The target is a dinitrogenase iron-molybdenum cofactor biosynthesis domain-containing protein from Piscirickettsiaceae.

Target sequence: MKIAFSSPNGKTLAGHAGKCPGFVVMEVKEGDVTSSLRVKLAKDQVFSQLAGPLSALPEHPLQGIDKLVTKGCGEGLVRRLASDGIEVIVTDVDTPEAFMETLTKV

Starting binder, a nanobody numbered sequentially along its chain: EVQLVESGGGLVQPGGSLTLSCAASGSIGMIIRMAWYRQAPGKKRELVAGISNAGRTKYADSVKGRFTISRDNAKNSVYLQMNSLRAEDTAVYYCAVKDIQNRDKYHWGQGTLVTVSS

Predicted complex (target, then binder):
């Protein structure tokens, strides 16, 4: 499973996912984070600049993610990502690591 | 608001098996944790088993090796497979869920009775 976090600074979650130029992408297998990468988007790759679904853009750096975690996301983007099978999670949790703890703690 | 619908309780002989099910519906955020609790007459409610969104599990010592918790994230459902049932497993079993919006509180089901008796 791949999760993208809105995080221009690579450390804390940010809002405005549609205009966000930077993400942290984590891979998760059997509840364990197996990789964590910073991903920067070019101006024409920012979600608000896309005219079509992410699935139609095989070269997009966020191609293949299953979830987008952010402090804020417009309803239009939520609906567009849902059509690609991408769940948007809006949260007040401060960091990608703290969010991952909520998914793993029993 | 949030509704938890439990099923699968009933009367069973010692050594028998039951499967409990619980489905969450209504205005609920992403479910981060699901659990089964039980309360026997005259005792405090106790955790039986818990499962995280990522699939990590926890069991009470008294049920390890006999009970298995599982979840279906697409259906917002949690299951408890209870094998090798004993008289001391007799209790009302409660489904409990915690969502991302209210991480400090469980939502509770109304309970389903499990009776283990000859």
């Amino acid at each position: 499973m791949k999760i993208a976090f809105s995080s221009p600074n690579g450390k804390t979650l940010a809002g405005h996912a549609g205009k966000c130029p930077g993400f942290v992408v984590m891979e998760v297998k059997e509840g364990d984070v197996t990789s964590s990468l910073r991903v920067k988007l070019a101006k024409d790759q920012v979600f608000s600049q896309l005219a079509g679904p992410l699935s139609a853009l095989p070269e997009h750096p966020l191609q293949g993610i299953d979830k987008l975690v952010t402090k804020g996301c417009g309803e239009g983007l939520v609906r567009r990502l849902a059509s690609d099978g991408i769940e948007v999670i809006v949260t007040d949790v401060d960091t990608p690591e703290a969010f991952m703890e909520t998914l793993t703690k029993v | 608001e949030v509704q938890l619908v439990e099923s699968g309780g009933g009367l069973v002989q010692p050594g028998g098996s039951l499967t409990l099910s619980c489905a969450a519906s209504g205005s609920i955020g992403m479910i981060i944790r699901m659990a089964w609790y039980r309360q026997a007459p005259g005792k405090k409610r106790e955790l039986v088993a818990g499962i995280s969104n990522a699939g990590r599990t926890k069991y009470a010592d008294s049920v390890k090796g006999r009970f298995t918790i599982s979840r279906d994230n697409a259906k917002n459902s949690v299951y408890l497979q209870m094998n090798s049932l004993r008289a001391e497993d007799t209790a009302v079993y409660y489904c409990a869920v915690k969502d991302i919006q209210n991480r400090d509180k469980y939502h509770w089901g109304q309970g389903t009775l499990v009776t283990v008796s000859s």

All structures and binding effects described here are computational predictions, not measurements.

## Variant 1: S52Y, K58V, I100S

In the starting design, which serves as the current lead, binder S52 hydrogen-bonds to the backbone of target L103 and T104, K58 rests on target V106, and I100 meets target F99. If we introduce S52Y, K58V and I100S, we see much looser predicted binding. No reliable pose emerges. Tyrosine may be too large for a site so near the target backbone, and serine offers the phenylalanine little nonpolar surface.

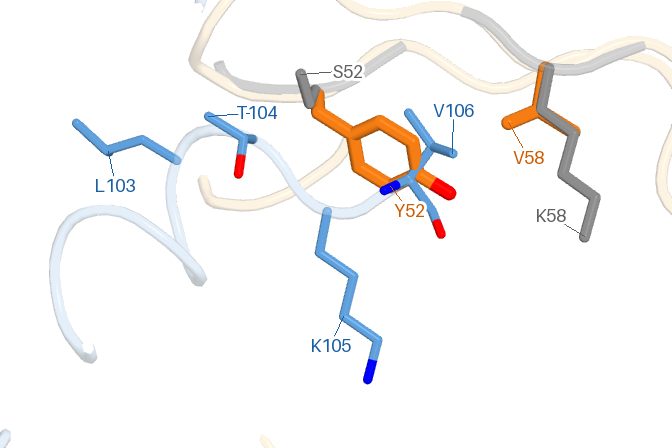
S52Y and K58V overlaid on the earlier pose, with old side chains gray, new ones orange, and target L103 to V106 blue. Here and below, any dashes link polar atoms that lie close in one sampled model; the text counts only contacts that most of the models share.

## Variant 2: M30E, R56Y, R103S

Binder M30 lies against target I89, F99 and L103, while binder R56 and R103 form salt bridges with target D32 and D92, respectively. Predicted binding strength for the M30E, R56Y, R103S variant seems far lower than for the current lead. The binder cannot be placed with confidence, plausibly because a charge enters a hydrophobic patch just as the bridging arginines disappear.

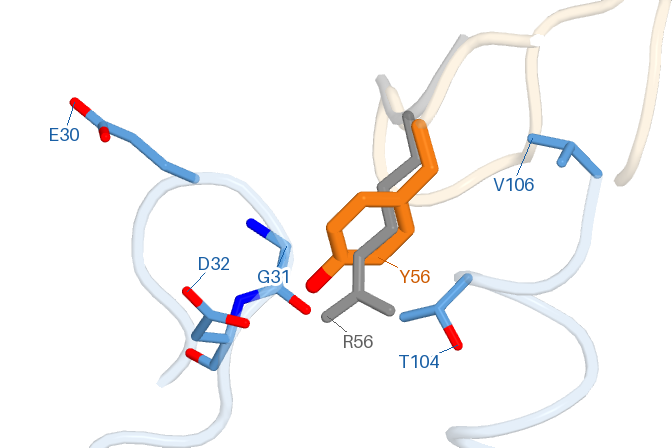
R56Y overlaid on the earlier pose, near target G31, D32 and T104.

## Variant 3: S52R, I100V

S52R replaces the binder serine bonded to the target backbone, and I100V shortens the side chain on target F99. Modelled binding after these edits is much weaker. The pose is uncertain, but arginine probably cannot fit where the small hydroxyl sits.

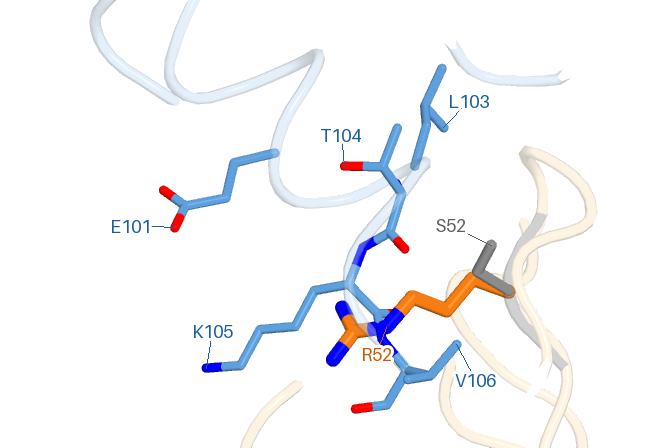
S52R overlaid on the earlier pose, beside target L103, T104 and K105.

## Variant 4: A54L, I100L

Binder A54 touches target T104 and shares a backbone hydrogen bond with target L103, while binder I100 contacts target F99. Carrying A54L and I100L, the binder is expected to attach far more firmly, and this variant becomes the current lead. L54 keeps the backbone bond and now nestles against target G31 and L103, and L100 stays on target F99. The larger residue at 54 probably buries more nonpolar surface, and leucine's shape may suit the aromatic ring better than isoleucine's, but the contributions cannot be separated.

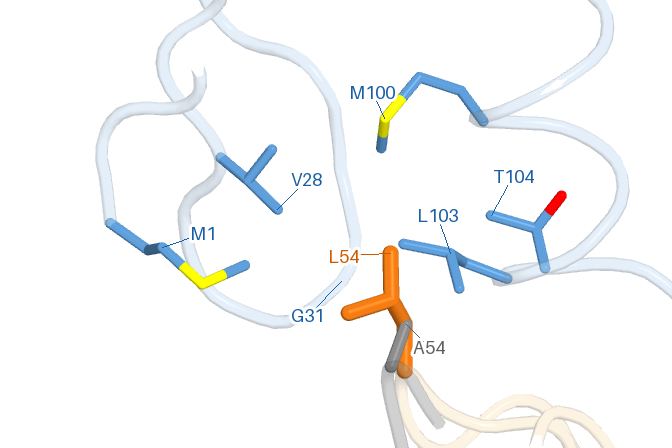
A54L among target V28, G31, L103 and T104.

## Variant 5: N53L, L54G

Binder N53 and L54 both lean on target L103 and bond to it backbone to backbone. If we introduce N53L and L54G, the prediction is much looser binding. No dependable complex forms. Glycine removes the leucine's packing surface and may make this stretch of CDR2 too flexible to hold its backbone pairing.

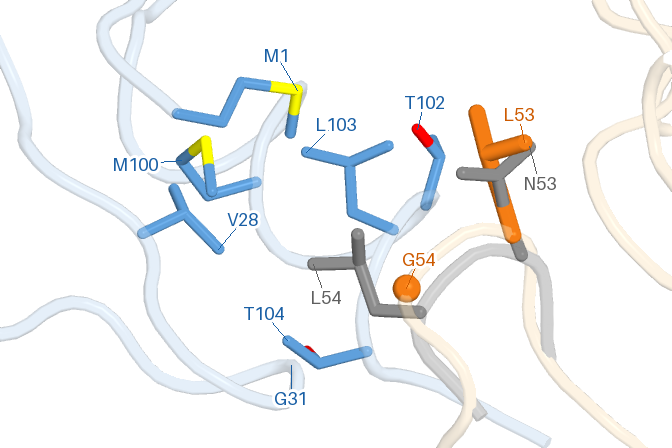
L54G and N53L near target V28, G31 and L103.

## Variant 6: L54D, T57I, L100D

Binder L54 contacts target G31 and L103, T57 grazes target V106, and L100 covers target F99. Computed binding strength with L54D, T57I and L100D seems far below that of the current lead. The binder finds no settled position, likely because carboxylates are costly to strip of water against nonpolar surfaces.

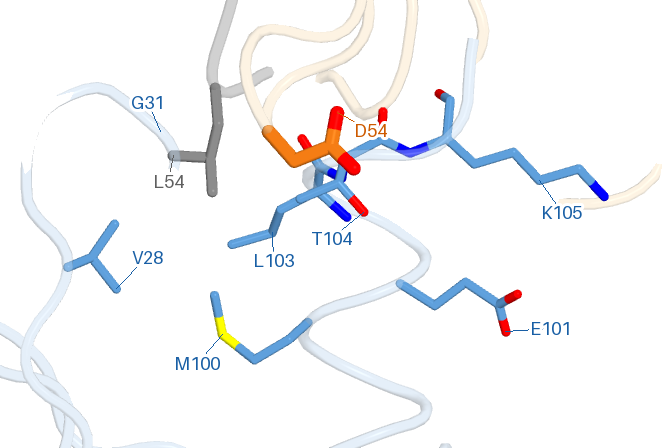
L54D overlaid on the earlier pose, near target V28, G31 and L103.

## Variant 7: N53L, T57W, R103Q

Binder N53 pairs with the backbone of target L103, T57 lies at the edge of target V106, and R103 bridges to target D92. Predicted binding after N53L, T57W and R103Q is much weaker. L53, W57 and Q103 only brush target L103, V106 and T102, respectively. Binder L54 gains contact with target T104, but binder I32 leaves target T102. Losing the backbone bond and the salt bridge is the likely cost.

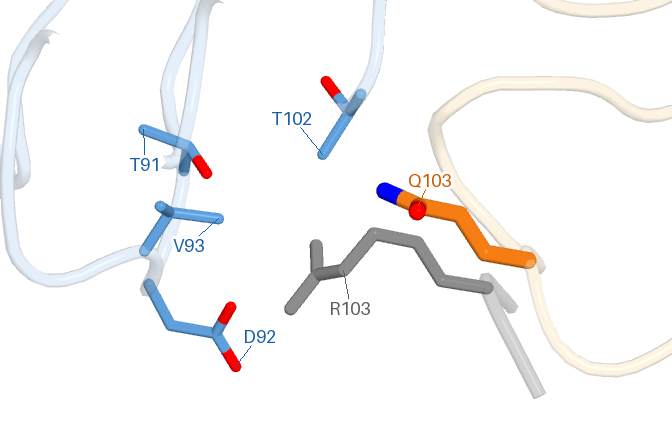
R103Q with target D92 and T102.

## Variant 8: R33Y, I51L, S52Q

Binder R33 bonds to the backbone of target K105, close to that lysine's like charge. Binder I51 skims target V106, and S52 bonds to target L103 and T104. Carrying R33Y, I51L and S52Q, the binder is predicted to attach far less firmly. Its placement is unresolved, though glutamine may be another residue too long for position 52.

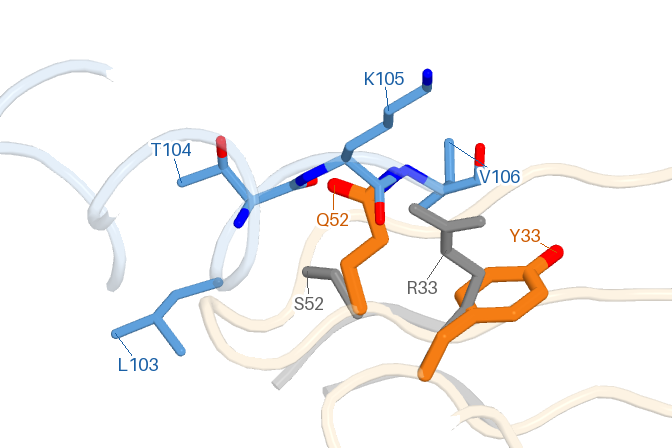
S52Q and R33Y overlaid on the earlier pose, along target L103 to V106.

## Variant 9: R33L, I51L, L54I

Binder R33 lies along target K105 and V106, I51 hardly reaches that valine, and L54 sits against target G31 and L103. If we introduce R33L, I51L and L54I, modelled binding becomes much looser. Without a trustworthy pose, the contacts do not explain the loss.

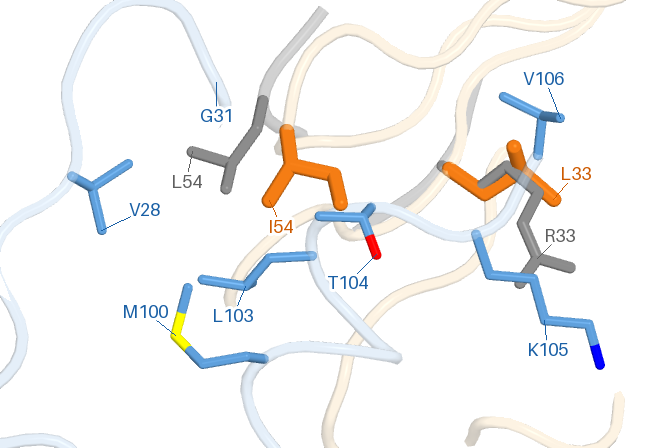
L54I and R33L overlaid on the earlier pose, with target G31, L103, K105 and V106.

## Variant 10: T57V, Q101V

In the current lead, binder T57 and Q101 make only glancing contact with target V106 and V90, respectively. Predicted binding strength for the T57V, Q101V variant seems about level with the current lead, and the edits are not kept. V57 still grazes target V106, while V101 has no lasting partner. Neither original side chain appears to contribute much here.

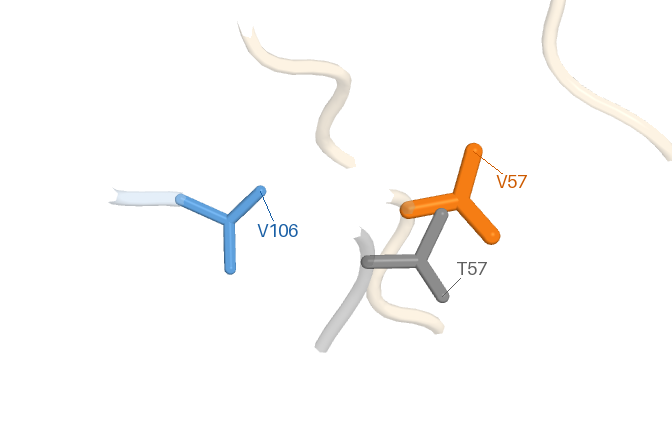
T57V beside target V106.

## Variant 11: I32T, N53M, R103Q

Binder I32 rests against target T102, N53 against target L103, and R103 pairs with target D92. Computed binding after I32T, N53M and R103Q is much weaker. M53 preserves both the backbone bond and the packing, but T32 and Q103 scarcely reach the target. This points toward the lost nonpolar contact, the lost salt bridge, or both.

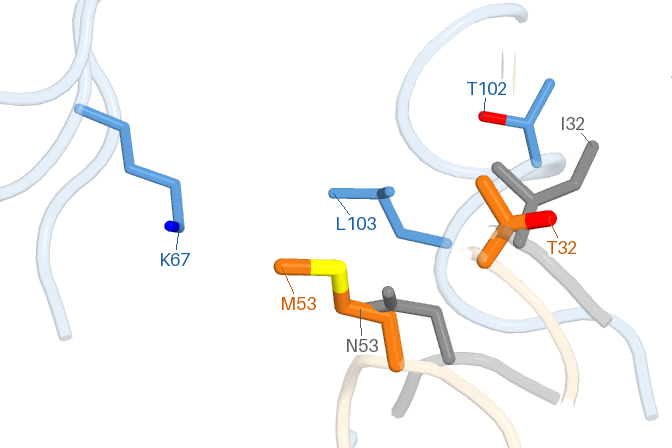
N53M and I32T with target K67, T102 and L103.

## Variant 12: S52F, L100H, R103K

Binder S52 bonds to the target backbone, while L100 and R103 engage target F99 and D92. Carrying S52F, L100H and R103K, the binder is expected to hold far less firmly. No clear arrangement is found. Lysine retains the charge, so suspicion falls more on the bulky phenylalanine and the more polar histidine.

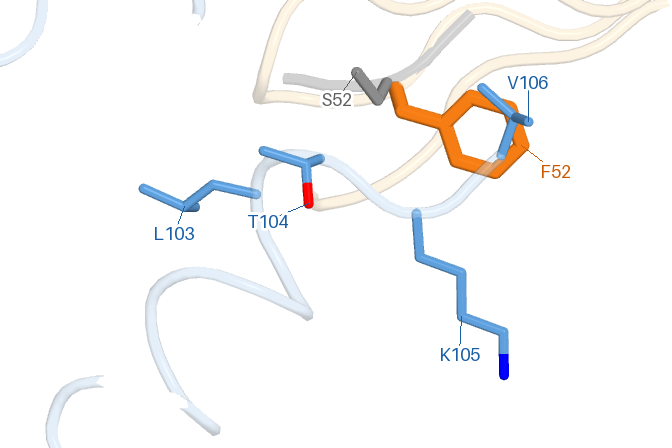
S52F overlaid on the earlier pose, against target L103 to V106.

## Variant 13: N53E, L54A

Binder N53 and L54 both grip target L103, and L54 also meets target G31. If we introduce N53E and L54A, we see much looser binding in the prediction. The backbone bonds to target L103 survive, A54 adds one to target G31, and binder R56 reaches target V106. These contacts do not readily explain the drop, which may reflect less buried surface at 54 or a partly buried charge at 53.

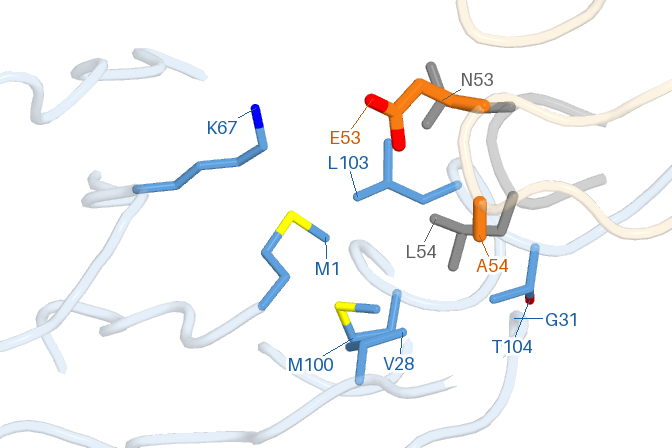
L54A and N53E near target G31, K67, L103 and T104.

## Variant 14: R33D, N53F, K58W

Binder R33 and K58 both contact the target's terminal V106, and binder N53 adjoins target L103. Modelled binding strength with R33D, N53F and K58W seems far lower than for the current lead. The geometry is uncertain. Removing positive charges and adding a negative one may be unfavorable near the target's carboxyl terminus, and tryptophan may crowd it.

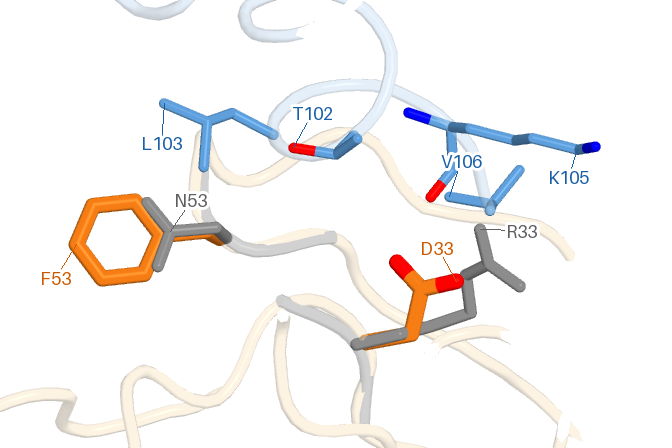
N53F and R33D overlaid on the earlier pose, with target L103, K105 and V106.

## Variant 15: M30W, R33D, G50T

Binder M30 touches target I89 and L103, R33 bonds to target K105, and G50 just reaches target V106. Predicted binding after M30W, R33D and G50T is much weaker. No convincing pose results. Added bulk at 30 or 50 could obstruct the approach, and the aspartate is again a possible cause.

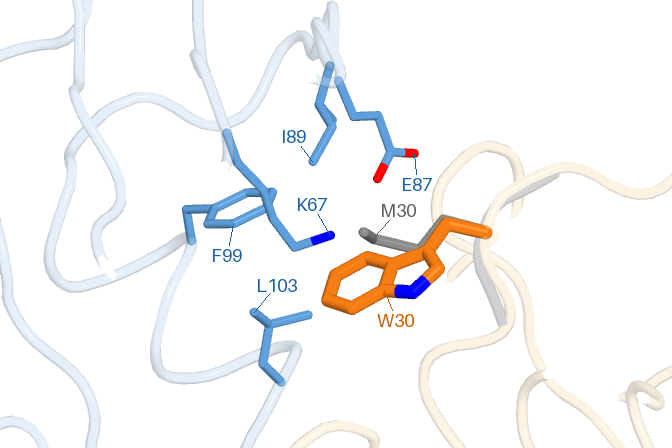
M30W overlaid on the earlier pose, near target I89, F99 and L103.

## Variant 16: R33V, N53Y, R56N

Binder R33 bonds to the backbone of target K105 despite their like charges, and N53 pairs with target L103. Binder R56 bonds to the backbone of target G31, bridges to target D32 and touches target T104. Carrying R33V, N53Y and R56N, the binder is predicted to attach more firmly, and this variant becomes the current lead.

V33 retains contact with target V106. Y53 keeps the interactions with target L103 and adds a hydrogen bond to target K67, while N56 gives up the salt bridge and bonds to the backbone of target T104. Relief of repulsion and the new hydrogen bonds plausibly outweigh what is lost, although no edit can be credited alone.

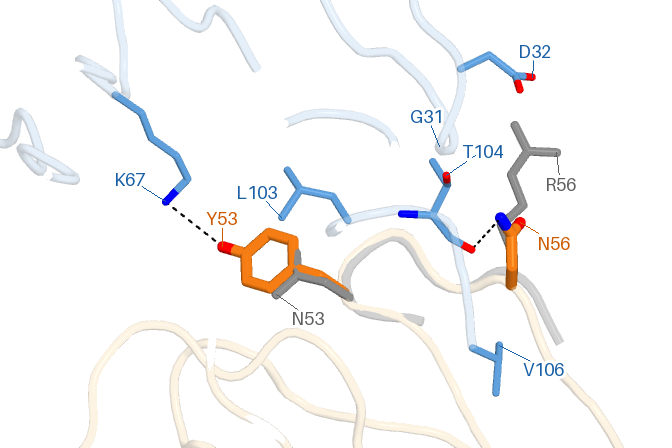
R56N and N53Y with target D32, K67, L103 and T104.

## Variant 17: S52H, R103N

Binder S52 still bonds to the backbone of target L103 and T104, and R103 still pairs with target D92. If we introduce S52H and R103N, computed binding is much looser. The binder has no well-defined placement, probably because a ring crowds the serine's site while neutral asparagine forfeits the salt bridge.

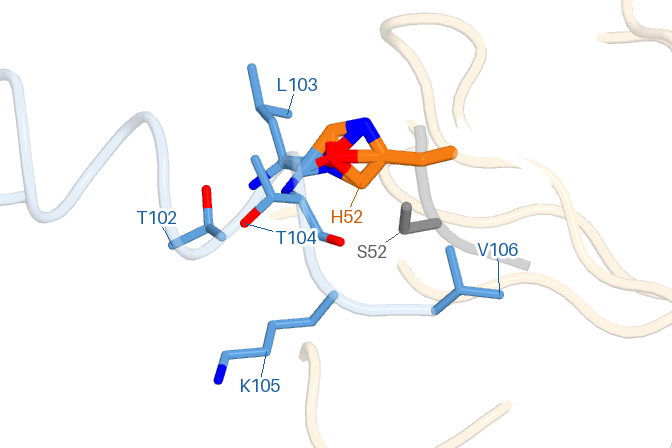
S52H beside target T102 to V106.

## Variant 18: Y53Q, L100I, K105R

Binder Y53 bonds to target K67, L100 contacts target F99 and T102, and the binder's own K105 has no stable target partner. Predicted binding strength with Y53Q, L100I and K105R seems lower than for the current lead. Q53 holds target L103 but loses the bond to K67, I100 keeps the same neighbors, and R105 remains unengaged. Binder M30 shifts from target L103 to K67. Losing the tyrosine is a likely cause, though isoleucine may also fit less well.

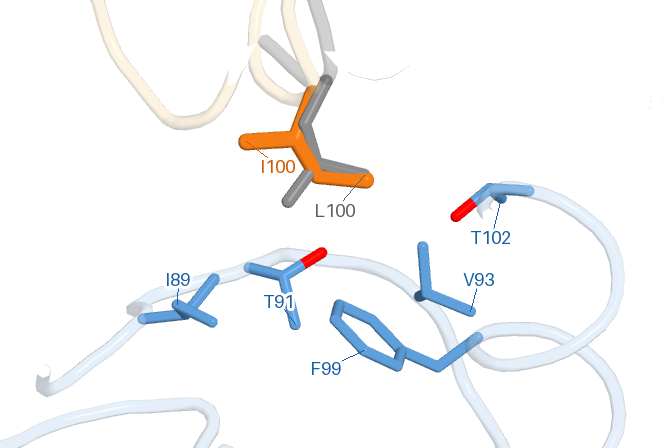
L100I with target I89, F99 and T102.

## Variant 19: I32F, S52T

Binder I32 sits on target T102, and S52 bonds to the backbone of target L103 and T104. Modelled binding after I32F and S52T is much weaker. F32 stays on target T102, and T52 touches target L103 through V106 but loses the bond to T104. Binder Y53 and L54 lose their backbone bonds to target L103, although they gain contacts with target E87 and M1, respectively. The extra methyl group or the larger ring apparently pushes CDR2 out of register, and the new contacts do not compensate.

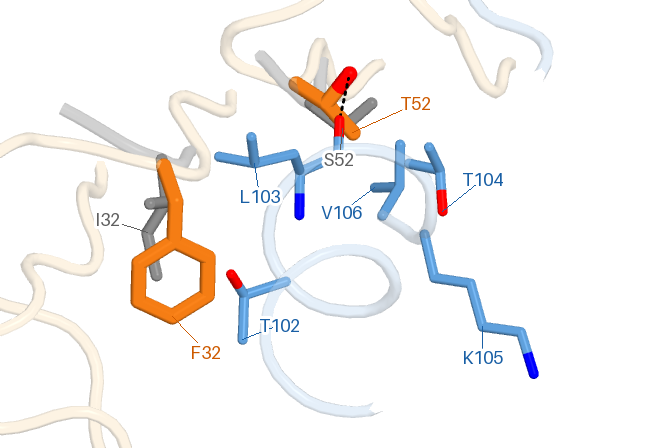
S52T and I32F along target T102 to V106.

## What the target favors

The best design overall is variant 16, which carries R33V, N53Y, A54L, R56N and I100L. Its modelled interface is confident, and it is predicted to bind far better than the starting design.

Final sequence: EVQLVESGGGLVQPGGSLTLSCAASGSIGMIIVMAWYRQAPGKKRELVAGISYLGNTKYADSVKGRFTISRDNAKNSVYLQMNSLRAEDTAVYYCAVKDLQNRDKYHWGQGTLVTVSS

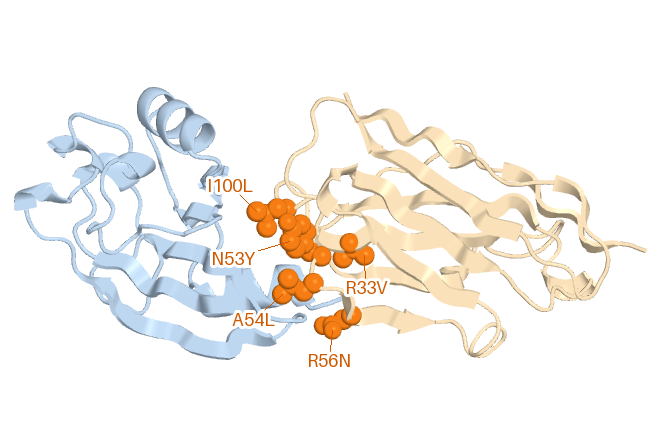
The final complex, with the target pale blue, the binder pale orange, and side chains that differ from the start as orange spheres.

The predictions favor a binder that holds the target's C-terminal segment through backbone hydrogen bonds surrounded by nonpolar packing. CDR2 is central. Binder S52 supplies a small hydroxyl for the backbone of target L103 and T104, and N56 adds a bond to T104. Binder positions 53 and 54 pair their own backbone with target L103, and fare best with a tyrosine that reaches target K67 and a leucine against target V28, G31 and L103.

Around this core, the predictions favor moderately sized hydrophobic residues on the binder: M30 on target I89 and L103, I32 on target T102, V33 on target V106, and L100 on target F99 and T102. Binder K58 also flanks target V106, and R103 provides the salt bridge to target D92. Binder Q101 bonds to the backbone of target V90 in the final design, although it and T57 tolerate valine in an earlier lead.

The predictions argue against enlarging binder S52, shrinking L54, replacing R103, or placing acidic residues at binder positions 30, 33, 53, 54 or 100. Because every variant combines edits, these preferences are inferences from recurring patterns.